# Annotated walk-through: mutations in a two-helix interface against a peptidoglycan-binding domain protein

The target was a peptidoglycan-binding domain-containing protein from Streptomyces, and the binder was a minibinder of 89 residues. Every structure and every effect on binding described here was computed with a prediction model; none was measured in a laboratory.

Target sequence: MRIRKNSTRLGIAAAVSAFAIAMSGGTAQASTTAPTIGDGYANNGNAVWCIQHSLNWARNIHQIPWEPTWPEIAEDGKWGPSTKAAVVAFQRNYDWMVTPDGYVGPETGSVLLPLGEGYYNGTAAKPGYCYQYIPTKA

Starting design: NEKLKEELKEIIFEIMEKADEELTRDEFRKFHFGILKIMKEVMKLPNFDFKKFLELMKEFLKNPSENPPKHYEELVEELKKILEEYKNQ

Backbone model:
Amino acid sequence: MRIRKNSTRLGIAAAVSAFAIAMSGGTAQASTTAPTIGDGYANNGNAVWCIQHSLNWARNIHQIPWEPTWPEIAEDGKWGPSTKAAVVAFQRNYDWMVTPDGYVGPETGSVLLPLGEGYYNGTAAKPGYCYQYIPTKA
Amino acid sequence: NEKLKEELKEIIFEIMEKADEELTRDEFRKFHFGILKIMKEVMKLPNFDFKKFLELMKEFLKNPSENPPKHYEELVEELKKILEEYKNQ
């Protein structure tokens, strides 16, 4: 059993035990219904952690086709200037497809989700914990 | 011209959504990188005609395959061929 809401203070790959029961909100089953994350949004801490971890994973572990342009950021589940700057820098690598505006909406999330850690992000066929939190296009 | 790029962006997102449903994580990542690398290169090219890319991607969506991983690999390879033909003009 995994507690996913308390993982934000430990950094990389720190998992907290949470109930893996469908009782954890129940309605955000797909990335296509996840809220946008960014300045002025609610910024659920689990969603922010998932974005932070995906950015760090893409930077550190995933062989991206160009040198990453942002430093590793804290995976603390708190939206702030460092996380925003990393999102903007990430978006600039895809500026033909997304606007580098610092918001993780459906377009940015569609690009970011597959570049994160597979255990956490997954796919539609085999969703991970973060699948429900990273917004994607319908 | 601007319309073609916007239409191409939208069809790539649609293909990515299908890939998320049809491929394993590793297969999706390989496809994703292939597409992003090609697109990043072609967007820098002067006078690149995106019509062939768009037509190929539309045909791809119309013709589902019993072997999705190979089907997605073939899409990437055909896009590479179009890019190489442009470079040889």
């Amino acid at each position: 059993m995994r507690i996913r809401k308390n993982s934000t203070r430990l950094g990389i790959a720190a998992a907290v035990s949470a109930f893996a029961i469908a009782m954890s909100g129940g309605t955000a089953q797909a990335s296509t219904t996840a809220p946008t994350i960014g300045d002025g949004y609610a910024n659920n801490g689990n969603a922010v952690w998932c974005i932070q971890h995906s950015l760090n994973w893409a930077r550190n572990i995933h062989q991206i086709p160009w040198e990453p342009t942002w430093p590793e950021i804290a995976e603390d589940g708190k939206w702030g200037p460092s996380t925003k700057a990393a999102v903007v820098a990430f978006q600039r690598n895809y500026d033909w497809m997304v606007t580098p505006d610092g918001y993780v909406g459906p377009e940015t999330g569609s690009v970011l989700l597959p570049l994160g850690e597979g255990y956490y992000n997954g796919t539609a066929a085999k969703p991970g914990y973060c699948y429900q939190y990273i917004p994607t296009k319908a | 011209n601007e319309k073609l790029k916007e239409e191409l962006k939208e069809i790539i997102f649609e293909i990515m959504e299908k890939a998320d449903e049809e491929l394993t994580r590793d297969e999706f990542r390989k496809f994703h990188f292939g597409i992003l690398k090609i697109m990043k290169e072609v967007m820098k090219l002067p006078n690149f005609d995106f019509k062939k890319f768009l037509e190929l991607m539309k045909e791809f969506l119309k013709n589902p395959s019993e072997n999705p991983p190979k089907h997605y690999e073939e899409l990437v390879e055909e896009l590479k061929k179009i890019l190489e033909e442009y470079k040889n003009q």

The starting design laid its first two helices against the target. On helix 1, the binder's Phe13 packed on the target's Met97, Glu107, Ser110 and Lys137. Beside it, Lys9 paired with Glu107, and Glu10 with Lys137, although Glu10 also sat near the like-charged Glu107. Further along, Asp20 hydrogen-bonded to Tyr131 and to the backbone of Ala124. On helix 2, Arg25 and Arg29 hydrogen-bonded to backbone in the loops around Gly116, Phe33 filled a pocket formed by Gln63, Ile64, Pro65 and Leu115, and Leu36, Met39 and Met43 lay against Trp96.

Each mutant below was built from the running best and replaced it only if it was predicted to bind better.

1. The first mutant carried E10Q and F13M, both on helix 1. Computed binding went down by a large margin, and the starting design remained the running best. Glu10 had formed a salt bridge with the target's Lys137, and Phe13 had packed across Met97, Glu107, Ser110 and Lys137. The mutant's placement was too uncertain to show new contacts. Gln10 has no charge to offer Lys137 and Met13 has no aromatic ring, so either loss may have contributed; the pair cannot be separated.

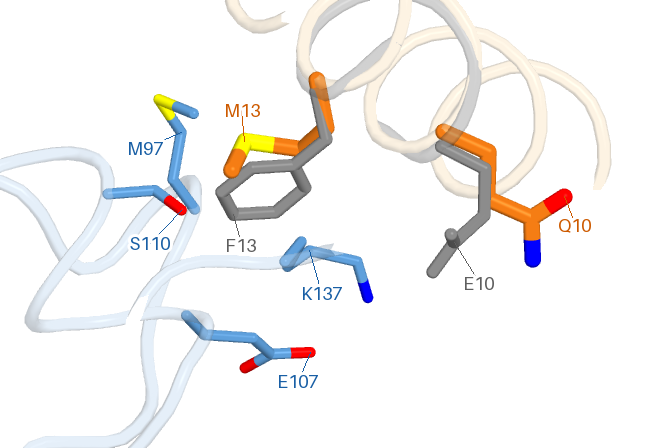
Close-up of E10Q and F13M, with the old side chains in gray, the new ones in orange, and the target's Met97, Glu107, Ser110 and Lys137 in blue. Here and below, any dashes link polar atoms that lie close in one sampled model; a bond that most other predictions lack is treated as absent in the text.

2. The next mutant combined M39V and K40F on helix 2. It came out far behind in the prediction, so the running best was unchanged. Met39 had packed on the target's Trp96, and Lys40 on Trp66. The model did not settle on a reliable pose for the mutant. Valine is smaller than methionine and may have covered less of Trp96, but the result belongs to the pair, and the share due to Phe40 is unknown.

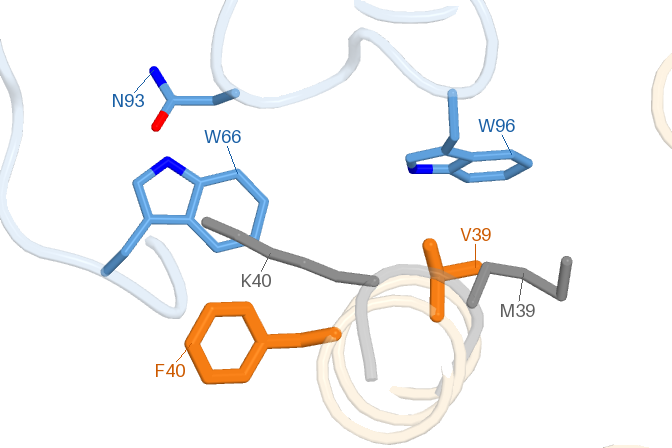
Close-up of M39V and K40F laid onto the earlier design's pose, with the target's Trp66, Asn93 and Trp96.

3. F13L was then tested alone. The mutant fell behind the running best, which was kept. Because this was a single mutation, the drop can be assigned to position 13. Phe13 had packed on Met97, Glu107, Ser110 and Lys137 of the target; where Leu13 would sit could not be predicted with confidence. Leucine is still hydrophobic, so the likely shortfall was the missing aromatic ring.

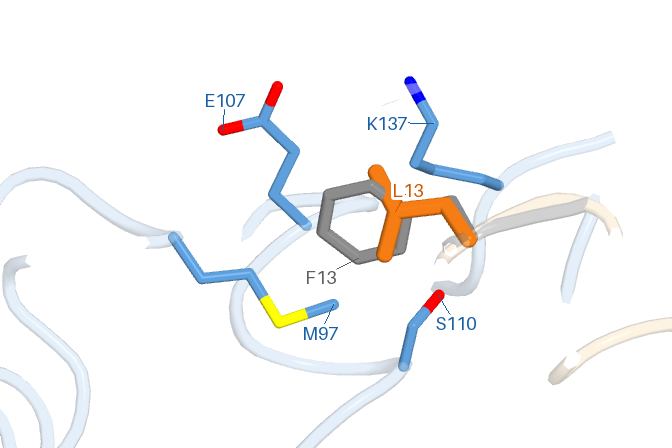
Close-up of F13L laid onto the earlier design's pose, with the target's Met97, Glu107, Ser110 and Lys137.

4. R25E and R29T together changed both arginines of helix 2. Predicted binding dropped sharply, and the running best stayed in place. Arg25 had hydrogen-bonded to the backbone of the target's Leu113, Pro114, Gly116 and Gly122 while packing on Pro114 and Gly118. Arg29 had hydrogen-bonded to His62 and to the backbone of Gly116. No dependable new contacts were available. Glu25 reverses the charge and Thr29 is much shorter, so the mutant probably could not replace those bonds, though the two effects remain mixed.

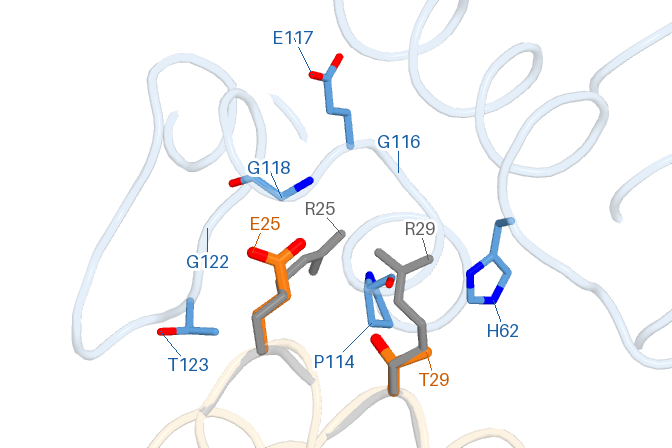
Close-up of R25E and R29T laid onto the earlier design's pose, with the target's His62, Pro114, Gly116, Glu117, Gly118, Gly122 and Thr123.

5. K9W and F13D came next, one helical turn apart on helix 1. The mutant ended far behind in the prediction and was not carried forward. Lys9 had packed on the target's Met97 and formed a salt bridge with Glu107; Phe13 had packed on Met97, Glu107, Ser110 and Lys137. The new pose was not trustworthy. Trp9 gives up the positive charge that matched Glu107, while Asp13 puts a negative charge near that same residue, so the pair plausibly harmed the local charge balance.

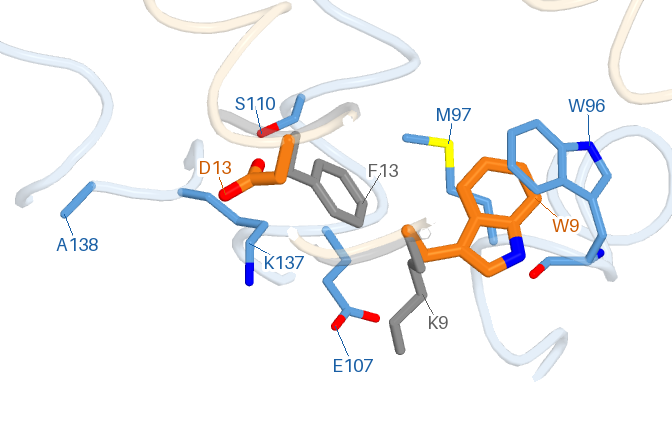
Close-up of K9W and F13D laid onto the earlier design's pose, with the target's Trp96, Met97, Glu107, Ser110, Lys137 and Ala138.

6. This mutant paired F13L with M39I, one mutation on each helix. Computed binding went down strongly, further than with F13L alone, and the running best held. Phe13 had covered the target's Met97, Glu107, Ser110 and Lys137, and Met39 had packed on Trp96. Again the modelled pose was unreliable. The larger drop suggests that Ile39 did not make up for Leu13 and may have added harm, perhaps because its branched side chain suits Trp96 less well than flexible methionine.

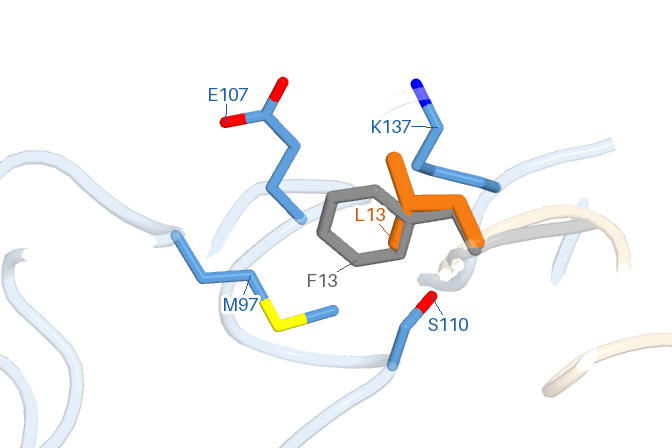
Close-up of F13L laid onto the earlier design's pose, with the target's Met97, Glu107, Ser110 and Lys137.

7. R29N and K40E both altered basic residues on helix 2. The prediction put this mutant far behind, leaving the running best as it was. Arg29 had hydrogen-bonded to the target's His62 and to the backbone of Gly116, and Lys40 had packed on Trp66. The mutant's contacts could not be resolved. Asn29 is shorter and uncharged, so it may not have reached the same partners; how much Glu40 added cannot be told.

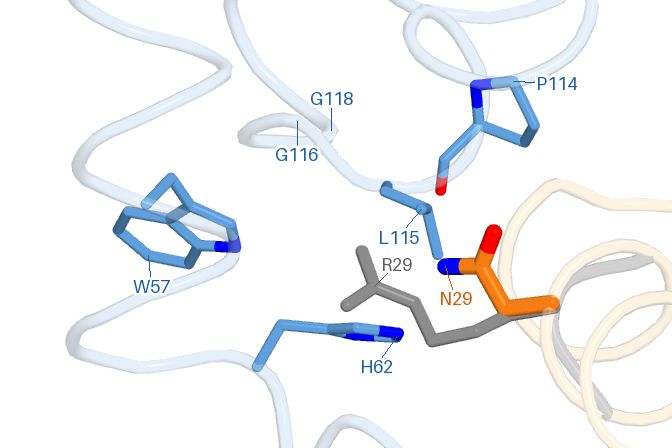
Close-up of R29N laid onto the earlier design's pose, with the target's Trp57, His62, Pro114, Leu115, Gly116 and Gly118.

8. K40W was a single mutation on helix 2. It came out behind in the prediction, and the running best was retained. Here the new contacts could be read: Lys40 had packed on the target's Trp66, and Trp40 packed on both Trp66 and Asn93. Elsewhere, however, Arg25 lost its packing on Pro114 and its hydrogen bonds to the backbone of Pro114 and Gly116. The local gain may have cost more than it returned, possibly because the bulky ring shifted the helix.

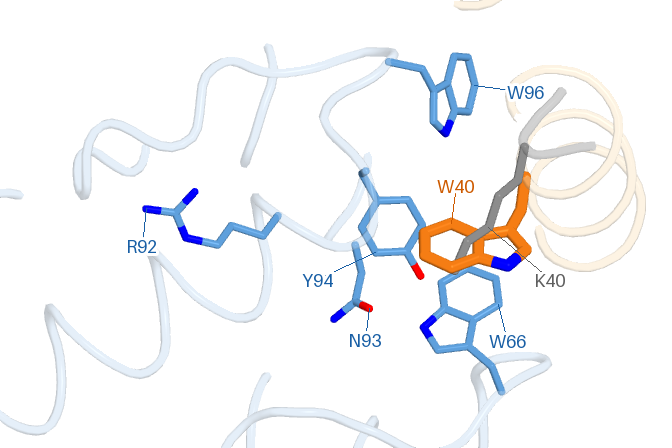
Close-up of K40W, with the target's Trp66, Arg92, Asn93, Tyr94 and Trp96.

9. K9Y and K40P changed a lysine on each helix. Computed binding fell a long way, so neither mutation was kept. Lys9 had bridged to the target's Glu107 and packed on Met97; Lys40 had packed on Trp66. No firm pose emerged for the mutant. Tyr9 lacks the positive charge, and proline tends to disrupt a helix, so Pro40 may have disturbed helix 2 itself. The data do not say which mattered more.

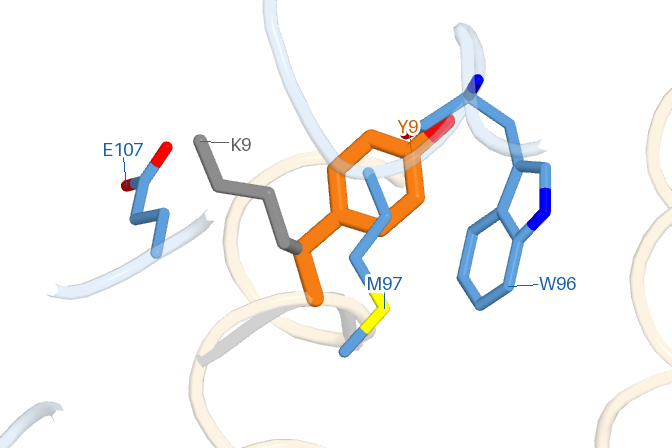
Close-up of K9Y laid onto the earlier design's pose, with the target's Trp96, Met97 and Glu107.

10. F13Y and E21R were both on helix 1. This mutant came out far ahead in the prediction and became the running best. Tyr13 kept all the packing of Phe13 on the target's Met97, Glu107, Ser110 and Lys137 and added a hydrogen bond to the backbone of Met97. Position 21 made only slight contact, with Ala124 and Ala125 before and Ala124 after. Met16 newly packed on Met97 and Ser110, and His32 gained a hydrogen bond to the backbone of Val111. Tyrosine's added polar group offers a likely reason, but E21R was never tested apart from it.

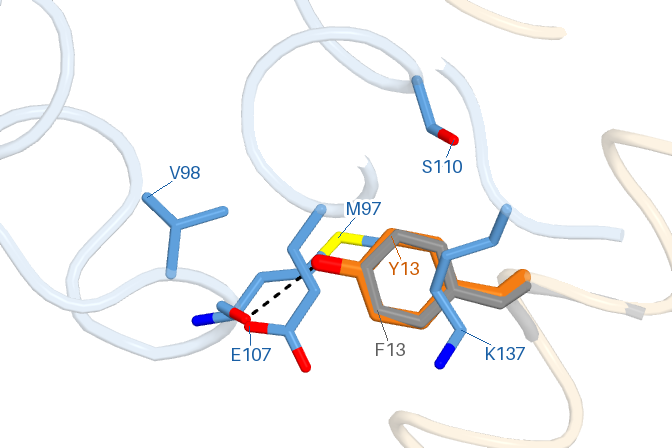
Close-up of F13Y, with the target's Met97, Val98, Glu107, Ser110 and Lys137.

11. E10R and Y13T were made on this new background. Predicted binding went down by a large margin, and the F13Y/E21R design stayed the running best. Glu10 had paired with the target's Lys137, while Tyr13 had packed on four residues and bonded to the backbone of Met97. The mutant had no dependable pose. Arg10 would set positive charge near Lys137, and Thr13 is small and lacks a ring, so both changes looked unfavorable, without proof of either alone.

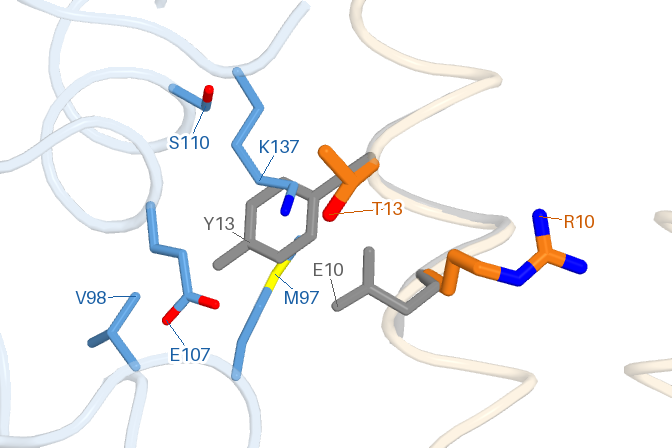
Close-up of E10R and Y13T laid onto the earlier design's pose, with the target's Met97, Val98, Glu107, Ser110 and Lys137.

12. Y13N was combined with E17D, one turn further along helix 1. The mutant finished far behind, and the running best did not change. Tyr13 had joined packing to a hydrogen bond with the backbone of Met97, and Glu17 had packed on the target's Ala138. The replacement contacts were too uncertain to interpret. Asn13 is polar but has no aromatic surface, which probably hurt; the effect of the shorter Asp17 is hidden within the pair.

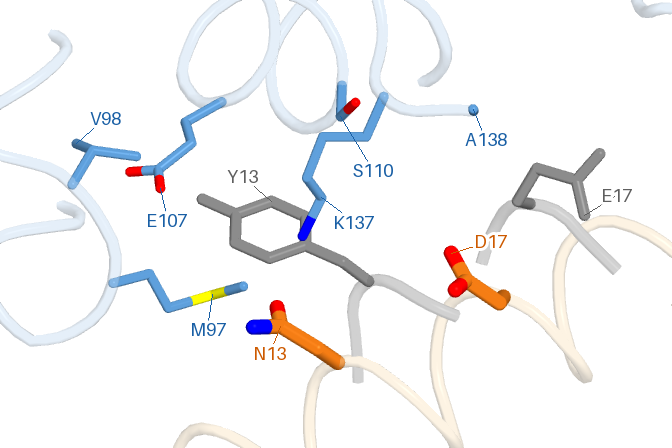
Close-up of Y13N and E17D, with the target's Met97, Val98, Glu107, Ser110, Lys137 and Ala138.

13. D20E, near the end of helix 1, was tested alone. Despite the preserved charge, computed binding dropped heavily and the running best stood. Asp20 had packed on the target's Thr123 and Ala124 and hydrogen-bonded to Tyr131 and to the backbone of Ala124. Glu20 kept only the packing on Thr123. Met16 also lost its contacts with Met97 and Ser110, while Arg29 gained packing on Gln63. The extra length of glutamate probably fitted this site poorly.

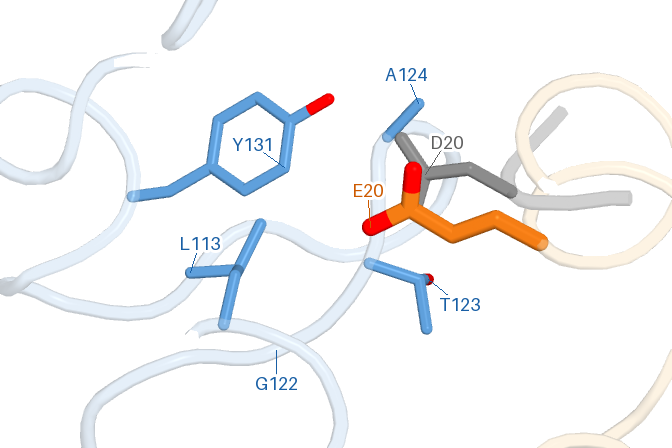
Close-up of D20E, with the target's Leu113, Gly122, Thr123, Ala124 and Tyr131.

14. D20S and F33Y touched both helices. The mutant was predicted to bind far less well, so the running best was kept. Asp20's two hydrogen bonds disappeared, and Ser20 made only marginal contact with the target's Thr123. Phe33 had packed on Gln63 and Ile64, whereas Tyr33 packed on Pro65. Met16 lost Met97 and Ser110, and His32 lost Val111. Serine is smaller and uncharged, which may explain the loss around position 20; F33Y's part is unresolved.

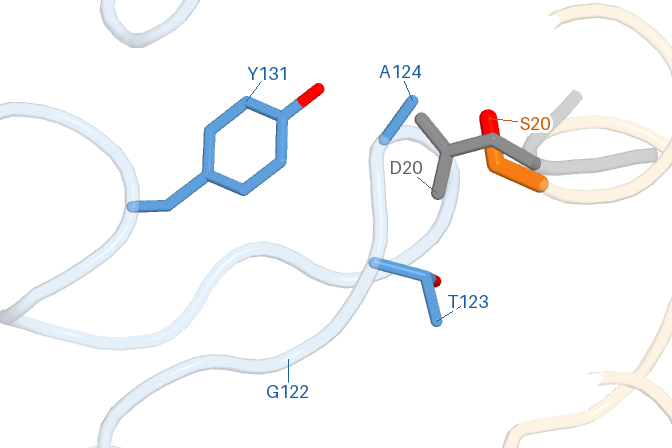
Close-up of D20S, with the target's Gly122, Thr123, Ala124 and Tyr131.

15. E10D and Y13K returned to the middle of helix 1. This mutant landed far behind in the prediction and was dropped. Glu10 had formed a salt bridge with the target's Lys137, and Tyr13 had packed on that lysine as well as on Met97, Glu107 and Ser110. The modelled pose gave no secure contacts. Lys13 removes the ring and brings positive charge close to Lys137, a plausible source of harm; the shorter Asp10 may have contributed too.

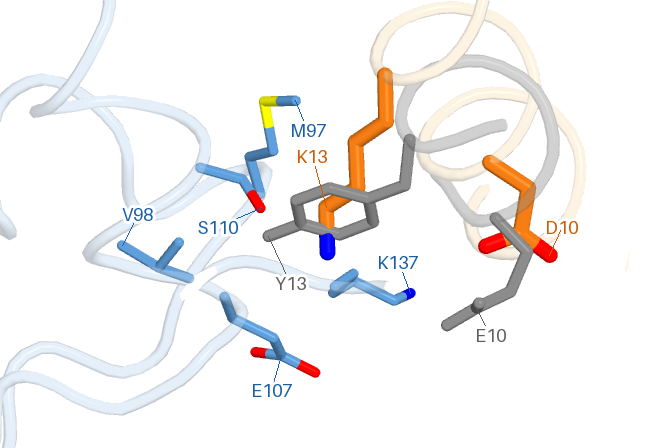
Close-up of E10D and Y13K laid onto the earlier design's pose, with the target's Met97, Val98, Glu107, Ser110 and Lys137.

16. R21Y and F33Y followed, on helices 1 and 2. Computed binding went down greatly, and the running best survived unchanged. Arg21 had only grazed the target's Ala124, while Phe33 had packed on Gln63 and Ile64. No reliable placement was found for either tyrosine. One possible reason is that tyrosine's polar group suited the largely hydrophobic surroundings of position 33 less well than plain phenylalanine, but R21Y was changed at the same time.

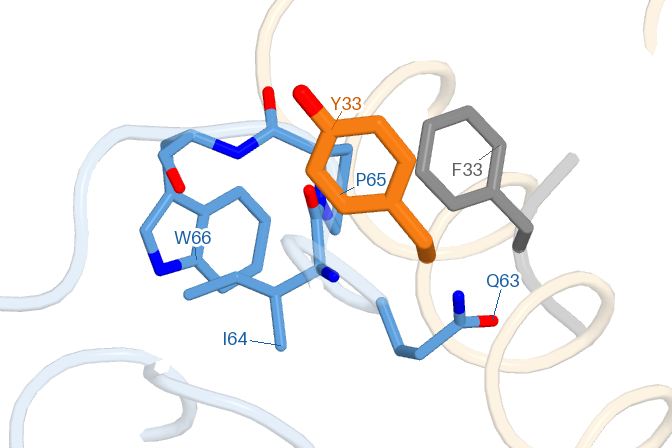
Close-up of F33Y laid onto the earlier design's pose, with the target's Gln63, Ile64, Pro65 and Trp66.

17. M43K, toward the end of helix 2, was a single mutation. The mutant came out ahead in the prediction and became the running best. Met43 had packed on the target's Trp96; Lys43 instead formed a salt bridge with Asp95. Met16 moved from Met97 and Ser110 to Val111, and His32 exchanged its bond to the backbone of Val111 for a hydrogen bond and packing with Tyr94. The new pairing of opposite charges is the likely reason for the gain.

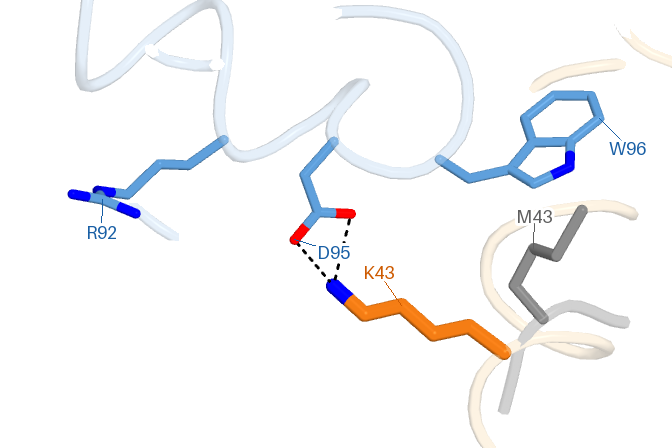
Close-up of M43K, with the target's Arg92, Asp95 and Trp96.

The overall best was therefore this last mutant, which carried F13Y, E21R and M43K and was predicted to bind far better than the starting design.

Final design: NEKLKEELKEIIYEIMEKADRELTRDEFRKFHFGILKIMKEVKKLPNFDFKKFLELMKEFLKNPSENPPKHYEELVEELKKILEEYKNQ

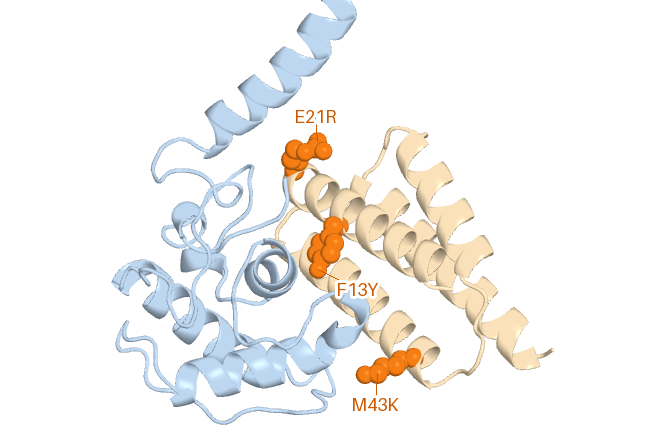
The whole final complex, with the target in pale blue, the binder in pale orange, and the side chains that differ from the start as orange spheres.

What does this target want from a binder? The predictions favor an aromatic side chain at position 13, against Met97, Glu107, Ser110 and Lys137. Leucine alone was worse there, and methionine, aspartate, threonine, asparagine and lysine all appeared in losing pairs. Tyrosine looked best, although it arrived together with E21R.

Position 20 favors aspartate, which reaches Tyr131 and the backbone of Ala124; glutamate alone was much worse, and serine failed in a pair. Near the acidic Asp95, a lysine at position 43 was predicted to do better than methionine.

Other lessons are less certain because the mutations came in pairs. It seems sensible to keep Lys9 opposite Glu107, Glu10 opposite Lys137, the arginines at 25 and 29 near the Gly116 loop, methionine at 39 against Trp96, and phenylalanine at 33 near Ile64. At position 40, lysine is the safer choice: tryptophan alone was worse, and phenylalanine, glutamate and proline were all in losing pairs.

The changes to avoid are those that remove the ring at 13, alter the length or charge at 20, or add bulk at 40 at the expense of contacts elsewhere.